Edits to a minibinder against a plant acyl carrier protein

The target was acyl carrier protein from green plants (Viridiplantae).

Target sequence: MALSSAANVVRSAVLQHLRVTVTSSLQSSSLPTFTNIISRGFGGGFLDKDSVTERVLHVTKHFEKIDASKVSPAASFEKDLGLDSLDVVELVMALEEEFGLEIPDAEADKIASVGDAINYICSNPMAK

Starting binder sequence: SNEERRKARITRRELRKTRRKIREVIRKAREEKARRIEEVILEAAREKNPGSPEVIREAVRKVKEVIKEVEGRAKRIISALRRRLRRKIAAL

Structure prediction before any mutation:
């Protein structure tokens, strides 16, 4: 067996044993208008849950590694979307940018799902 | 006030700089992880029975160890960057 063929066999077997799924999806089946949402974030107070949900889903669906068809308000980042721990750090950071937040490490560590992110952002009066 | 606007401007700038550094740490960690995993795979491929359960089990163990080491180190660096940012902002 040639070394490159043996390496392919080993690589495939190792990936099967790991729970890491490599999925790349950049398709968007709908493009919501964000102008109205951004305008309202400047007034202070808490953001509307439906608006937060739409914006969180949009950021998550456009994350490089995620299959957009698997994204739902209940989706677990690791279990359902196949993200590793560095992917979660990067996604949470993208959410910080979208909502104009800095999420403390202790709170960021608790964000393990789309729902967790929505709940944190809705409960944060600094979200924009 | 002018001082509050100045502090806000500095805060936004420092936040962008820190996020850029964090993205670079993540990129480098992904590159190191990929490199070391390939080394484990090639080492396993040179065994007499590379597809055997024993060879695969050992390769999986080594890959899991690489992932833990590389991601753990990267997360510690990221946490330190975030702490440094907070100290800078607090000093304003």
């Amino acid at each position: 067996m040639a070394l490159s063929s043996a390496a392919n066999v080993v690589r495939s077997a190792v990936l099967q044993h790991l729970r890491v799924t490599v999925t790349s999806s950049l398709q968007s089946s709908s493009l919501p208008t964000f102008t109205n949402i951004i305008s309202r974030g400047f007034g202070g107070g808490f953001l509307d849950k439906d608006s937060v949900t739409e914006r969180v889903l949009h950021v998550t669906k456009h994350f490089e590694k995620i299959d957009a068809s698997k994204v739902s308000p209940a989706a677990s980042f690791e279990k359902d979307l196949g993200l590793d721990s560095l992917d979660v750090v990067e996604l949470v950071m993208a959410l910080e940018e979208e909502f104009g937040l800095e999420i403390p490490d202790a709170e960021a560590d608790k964000i393990a799902s789309v729902g967790d992110a929505i709940n944190y952002i809705c409960s944060n009066p600094m979200a924009k | 006030s002018n001082e509050e606007r100045r502090k806000a401007r500095i805060t936004r700038r420092e936040l962008r700089k820190t996020r850029r550094k964090i993205r670079e740490v993540i990129r480098k960690a992904r590159e190191e992880k990929a490199r070391r995993i390939e080394e484990v795979i090639l080492e396993a491929a040179r065994e007499k029975n590379p597809g055997s359960p024993e060879v695969i089990r050992e390769a999986v163990r080594k890959v899991k160890e690489v992932i833990k080491e590389v991601e753990g180190r990267a997360k510690r660096i990221i946490s330190a960057l975030r702490r440094r940012l907070r100290r800078k902002i607090a000093a304003l």

Every structure and binding change described here was predicted by computation, and none was measured.

Step 1. Relative to the starting binder, R19Y/A45M left the predicted association about the same. On the binder's first helix, R19 had rested against target M93 and E97, formed a salt bridge with E96 and hydrogen-bonded to the L101 backbone. Tyrosine kept the packing and a hydrogen bond to E96, perhaps an adequate substitute. M45 gave up alanine's contacts with target A6 and A7. Neither edit was kept.

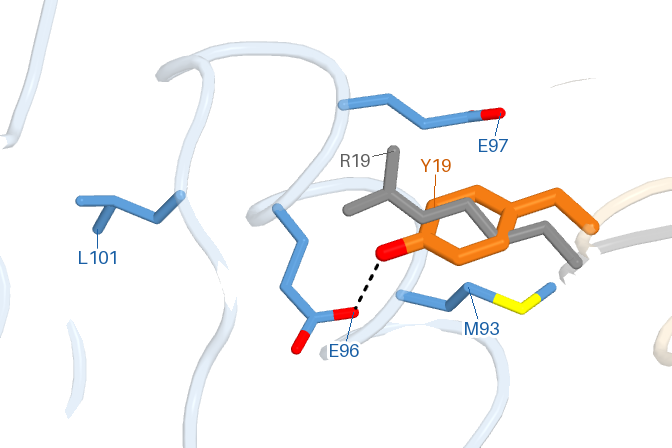
R19Y beside target M93, E96, E97 and L101, with the old side chain gray, the new one orange and target residues blue. In every panel, a dashed line is a polar contact in that particular model; the description keeps to bonds found in a majority of the models.

Step 2. Under A45D, modelled binding was better. Aspartate, late in the first helix, lay against target A6 and A7 just as alanine had, while binder I41 lost touch with target A7, and binder A44 with target V10. These contacts did not explain the gain. The variant became the parent sequence, the base for further edits.

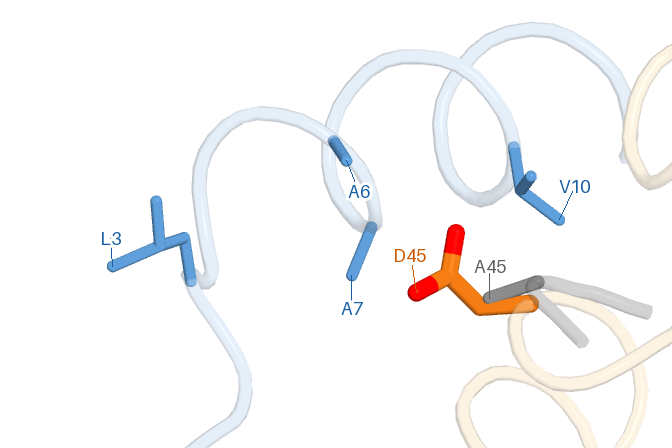
A45D near target L3, A6, A7 and V10.

Step 3. The R19M edit badly hurt predicted binding and was dropped. The binder could no longer be placed reliably on the target. Methionine is long and flexible, but cannot replace arginine's salt bridge to target E96. Since tyrosine had reached E96 in step 1, this position probably needed a hydrogen-bond donor as well as bulk.

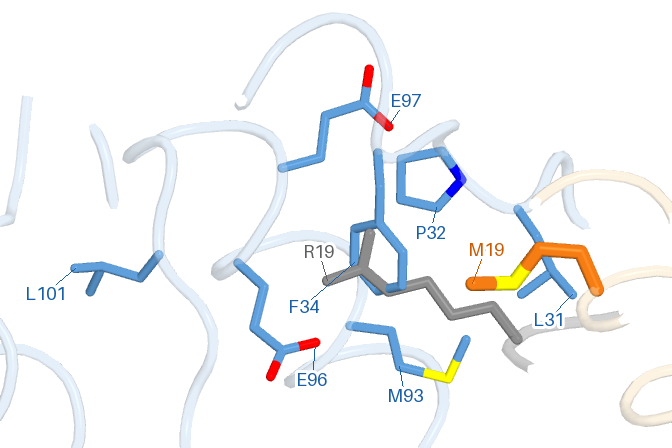
R19M with target residues including M93, E96, E97 and L101.

Step 4. R82Y was a large loss for computed binding. In the parent sequence, R82 on the second helix paired with target D105; with tyrosine, no dependable complex emerged. Replacing a flexible cation with a neutral ring likely suited this acidic patch poorly, and arginine stayed.

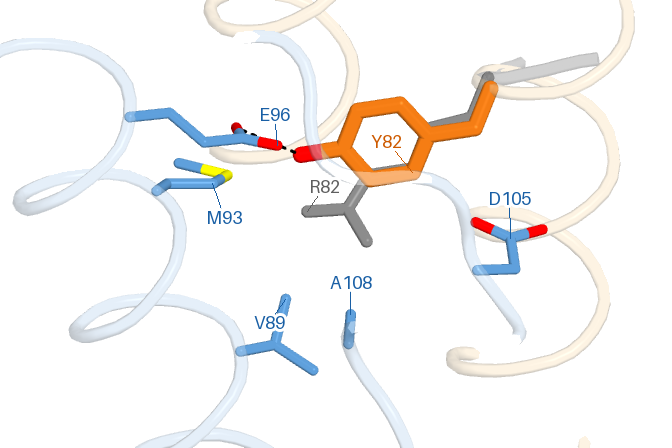
R82Y among target V89, M93, E96, D105 and A108.

Step 5. The prediction for I78K was a large loss. Binder I78, on the second helix, had sat against target V89, and the lysine variant found no convincing placement. A plausible cause was the cost of pushing a charge into a hydrophobic contact. The edit was discarded.

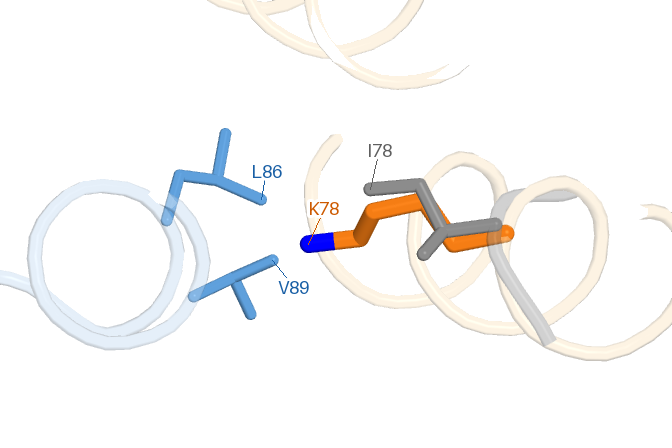
I78K laid onto the parent's pose, beside target L86 and V89.

Step 6. For R30M/D45T, the computed verdict was much weaker binding than the parent sequence. Binder R30, on the first helix, had bridged target D87 and E90, while binder D45 touched target A6 and A7. The variant's position was uncertain, and it was set aside. Losing the salt bridges was a reasonable suspect, but the edits were not separated.

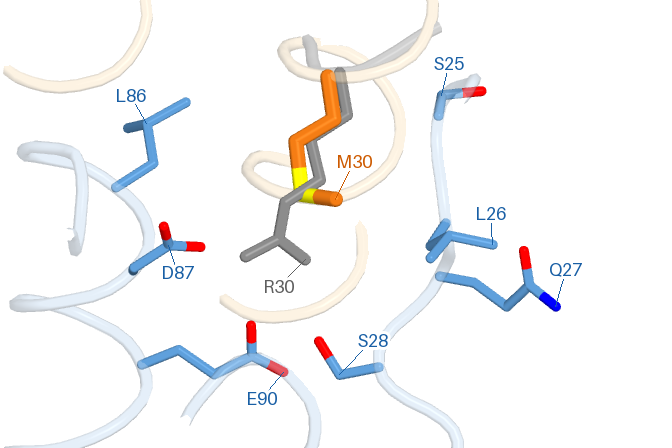
R30M overlaid on the parent's pose, with target residues including L86, D87 and E90.

Step 7. Relative to the parent sequence, R19T/R30S greatly weakened the predicted association, leaving no trustworthy bound structure. The two arginines had reached target E96, D87 and E90. Threonine and serine are polar, but were probably too short, as well as uncharged, to stand in. Both arginines were retained.

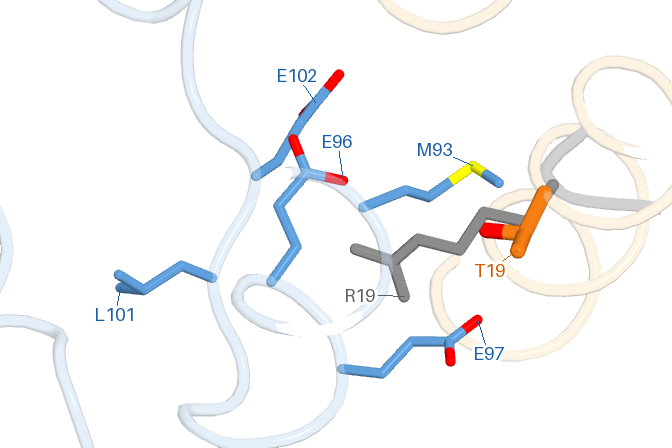
R19T placed on the parent's pose, near target M93, E96, E97, L101 and E102.

Step 8. Under E38F/R86K, expected binding was worse. On the first helix, position 38 traded a salt bridge with target R11 for packing against target L3. On the second, R86 had only grazed target residues E102 to D105, and lysine held no lasting contact. The broken salt bridge may have mattered more, though neither edit was tested alone or kept.

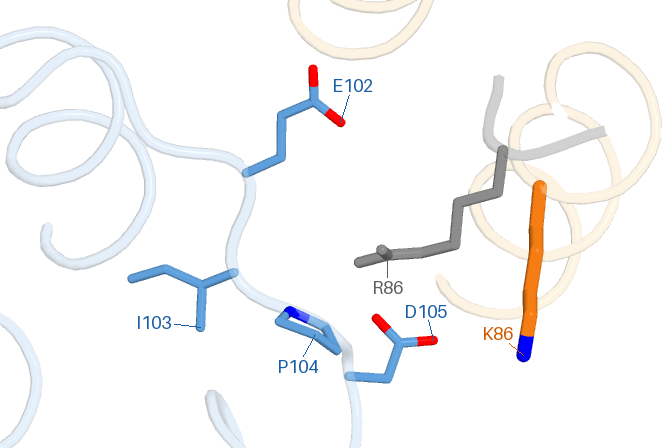
R86K beside target E102, I103, P104 and D105.

Step 9. The D45L/S79Y pair was roughly neutral for modelled binding. Leucine shifted the contact from target A6 and A7 to A7 and V10. On the second helix, tyrosine replaced serine's hydrogen bond to target D105 with one to D109, and leaned on both residues. Binder R82 also reached the target's I103 backbone. The exchanges may have balanced out, and the parent sequence stood.

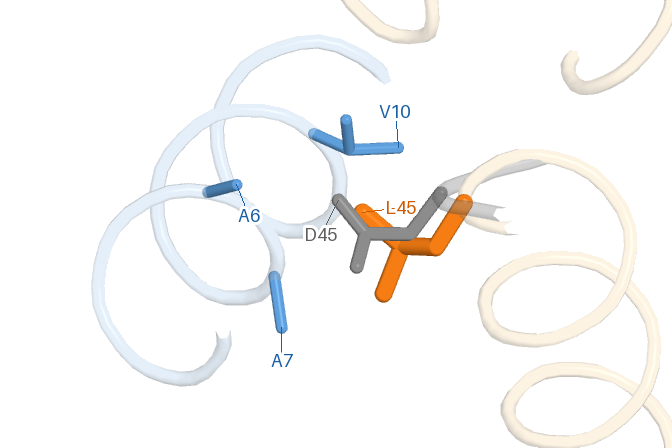
D45L next to target A6, A7 and V10.

Step 10. I56Y/A74D was a heavy loss for predicted binding, with no reliable docking arrangement. Both second-helix positions had made nonpolar contacts, I56 with target V10 and A13, and A74 with target L86. Crowding by the ring, a charge against leucine, or both could have been responsible. The pair was dropped.

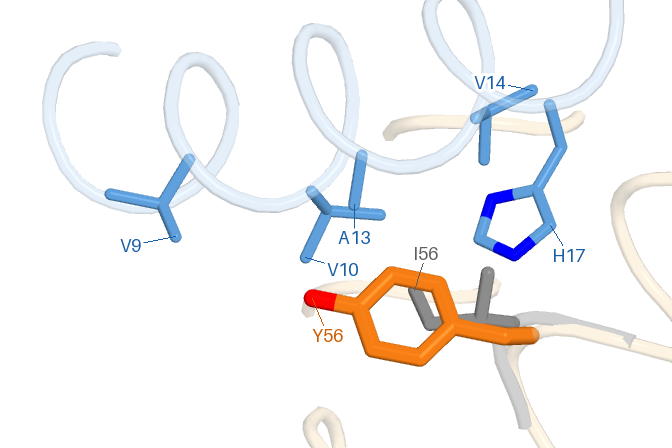
I56Y superimposed on the parent's pose, with target V9, V10, A13, V14 and H17.

Step 11. The computed result for E71V was a loss. Binder E71, on the second helix, sat near the like-charged target D84, but also hydrogen-bonded to S85 and touched L86. Valine kept only the L86 contact, and binder A74 lost its own contact with that leucine. Any relief from repulsion apparently failed to cover these losses, so glutamate remained.

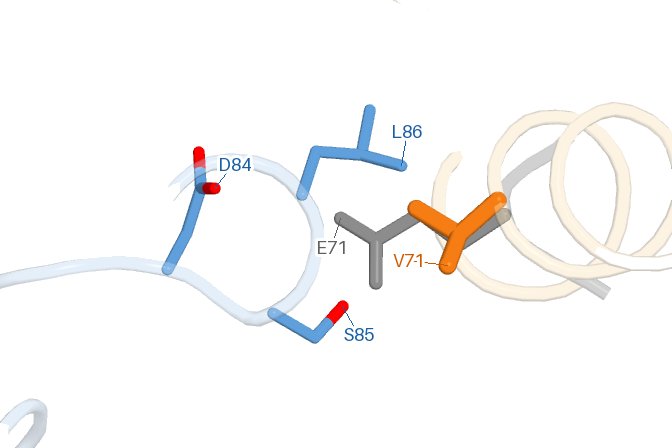
E71V alongside target D84, S85 and L86.

Step 12. For K33D, the prediction was far weaker binding than the parent sequence. K33, on the first helix, had formed a salt bridge with target D84. The variant had no well-defined placement, probably because the charge reversal turned attraction into repulsion. It was not carried forward.

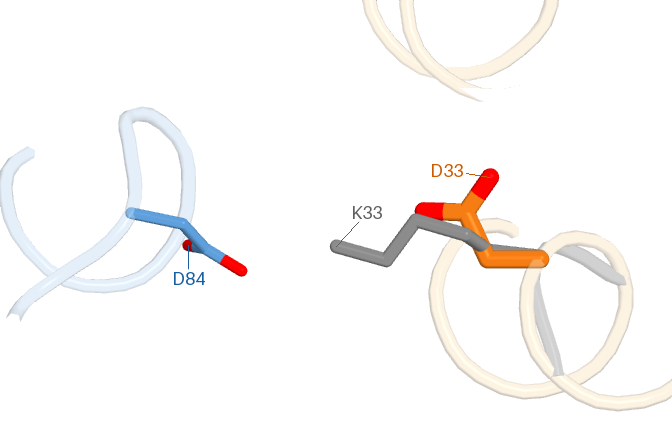
K33D laid onto the parent's pose, with target D84.

Step 13. Relative to the parent sequence, R30G sharply weakened the modelled association and was rejected. No credible complex remained. Glycine removed the side chain that bridged target D87 and E90, and may also have loosened the helix. The earlier methionine and serine variants lacked the same charge, consistent with a need for those salt bridges.

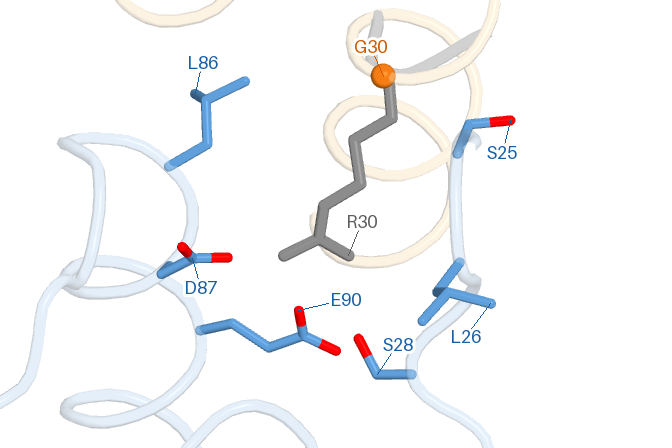
R30G overlaid on the parent's pose, with target residues including L86, D87 and E90.

Step 14. Under I26Y/R82K, predicted binding was far worse, and the binder sat differently on the target. First-helix position 26 moved from target E90 to M93. Position 82 left target D105 to lie against L86 and pair with E90. Keeping the positive charge thus did not preserve the arrangement, although either edit could have caused the shift. Neither was kept.

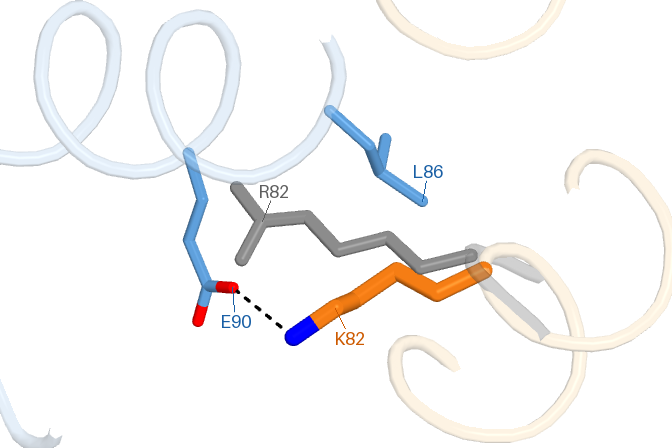
R82K with target L86 and E90, the old binder laid onto the new pose.

Step 15. The K75L/R86M pair greatly helped computed binding and entered the parent sequence. On the second helix, K75 had only brushed target S85 and L86, whereas leucine settled against L86. Methionine, like the arginine before it, made only slight contact with target E102. Meanwhile binder K64, E71 and A74 lost contacts with target L18, S85 and L86, respectively. The hydrophobic match between leucines was a plausible benefit, but the credit belonged to the pair.

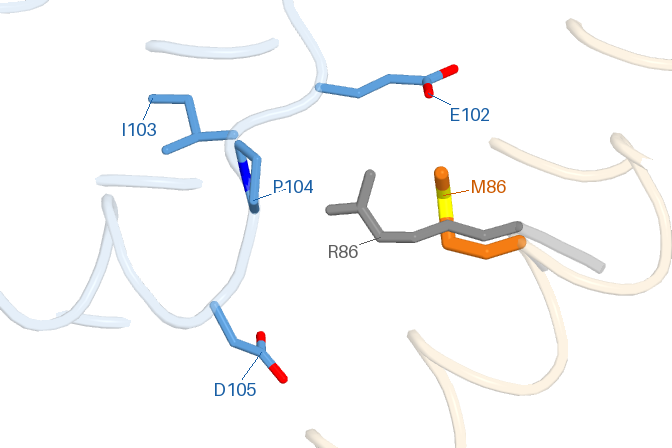
R86M near target E102, I103, P104 and D105.

Step 16. L15S was a large gain for predicted binding and was carried forward. Leucine on the first helix had rested against target E102; serine kept that contact and added a hydrogen bond. A small hydroxyl group probably suited the carboxylate better. Binder T11, K64 and L75 also picked up target E102, L18 and S85, respectively, although binder R23, I41 and D45 gave up some contact.

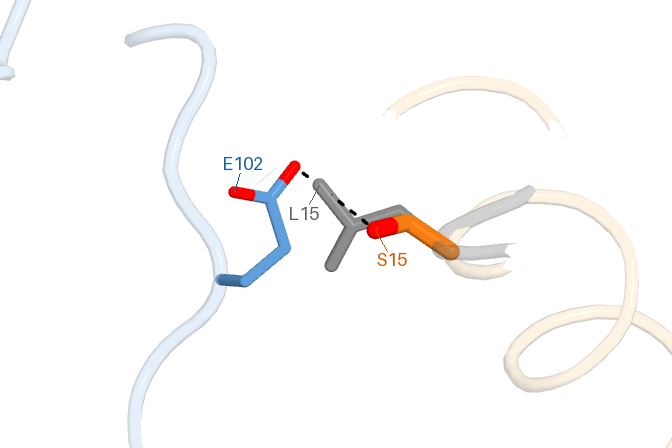
L15S with target E102, the old binder laid onto the new pose.

Step 17. The prediction for P50E was essentially no change. Proline, in the loop between the binder's helices, had lain against target A6, which glutamate only skimmed. That contact seemed to contribute little, and the parent sequence kept proline.

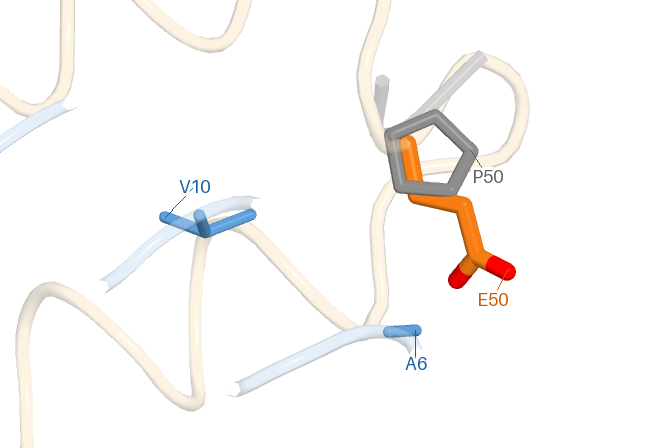
P50E near target A6 and V10.

Step 18. For R83T, modelled binding was about level with the parent sequence. R83, on the second helix, had formed a salt bridge with target D105, while threonine made no persistent contact. The bridge may have been dispensable because binder S79 and R82 also engaged D105. The edit was not adopted.

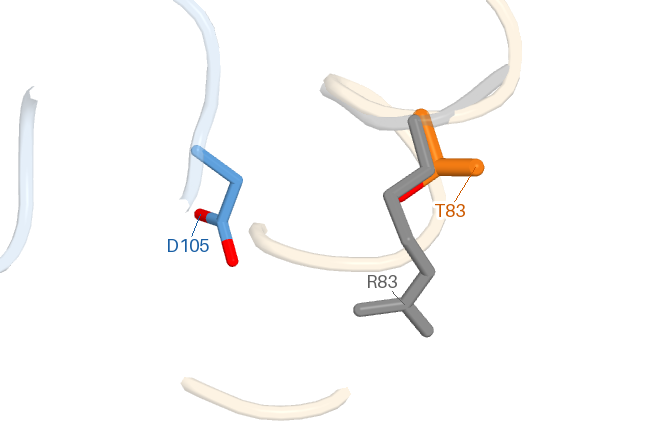
R83T beside target D105.

The best design came from step 16 and carried L15S/A45D/K75L/R86M. Its predicted binding was far better than the start's, and its interface was modelled with confidence.

Final binder sequence: SNEERRKARITRRESRKTRRKIREVIRKAREEKARRIEEVILEADREKNPGSPEVIREAVRKVKEVIKEVEGRALRIISALRRRLMRKIAAL

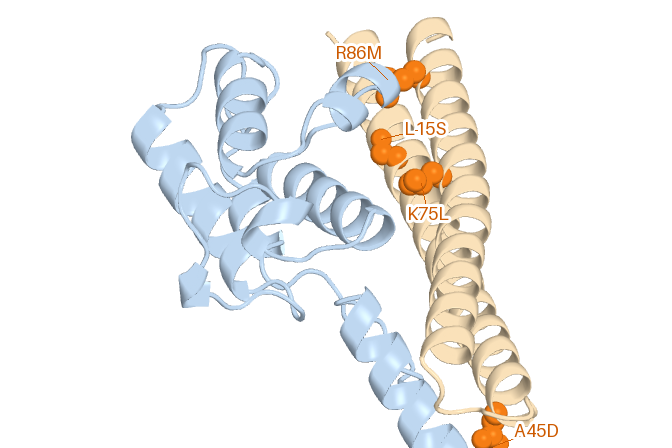
The whole final complex, with the target pale blue, the binder pale orange and side chains that differ from the start as orange spheres.

The predictions favored a binder that met the target's acidic residues with well-placed positive charges: R19 at target E96, R30 at D87 and E90, K33 at D84, and R82 at D105. Tyrosine appeared tolerable at binder position 19, and R83 was dispensable. They also favored a small hydrogen-bond donor at 15 facing target E102, aspartate at 45, and glutamate at 71 and probably at 38, opposite target R11.

Nonpolar target residues were best met in kind, with binder I78 on target V89 and, judging from paired edits, binder L75 on target L86 and binder I56 on target V10 and A13. Methionine at 86 was favored together with L75. The edits to avoid, by these predictions, were those that removed or reversed the key positive charges, or brought a charge into a hydrophobic contact.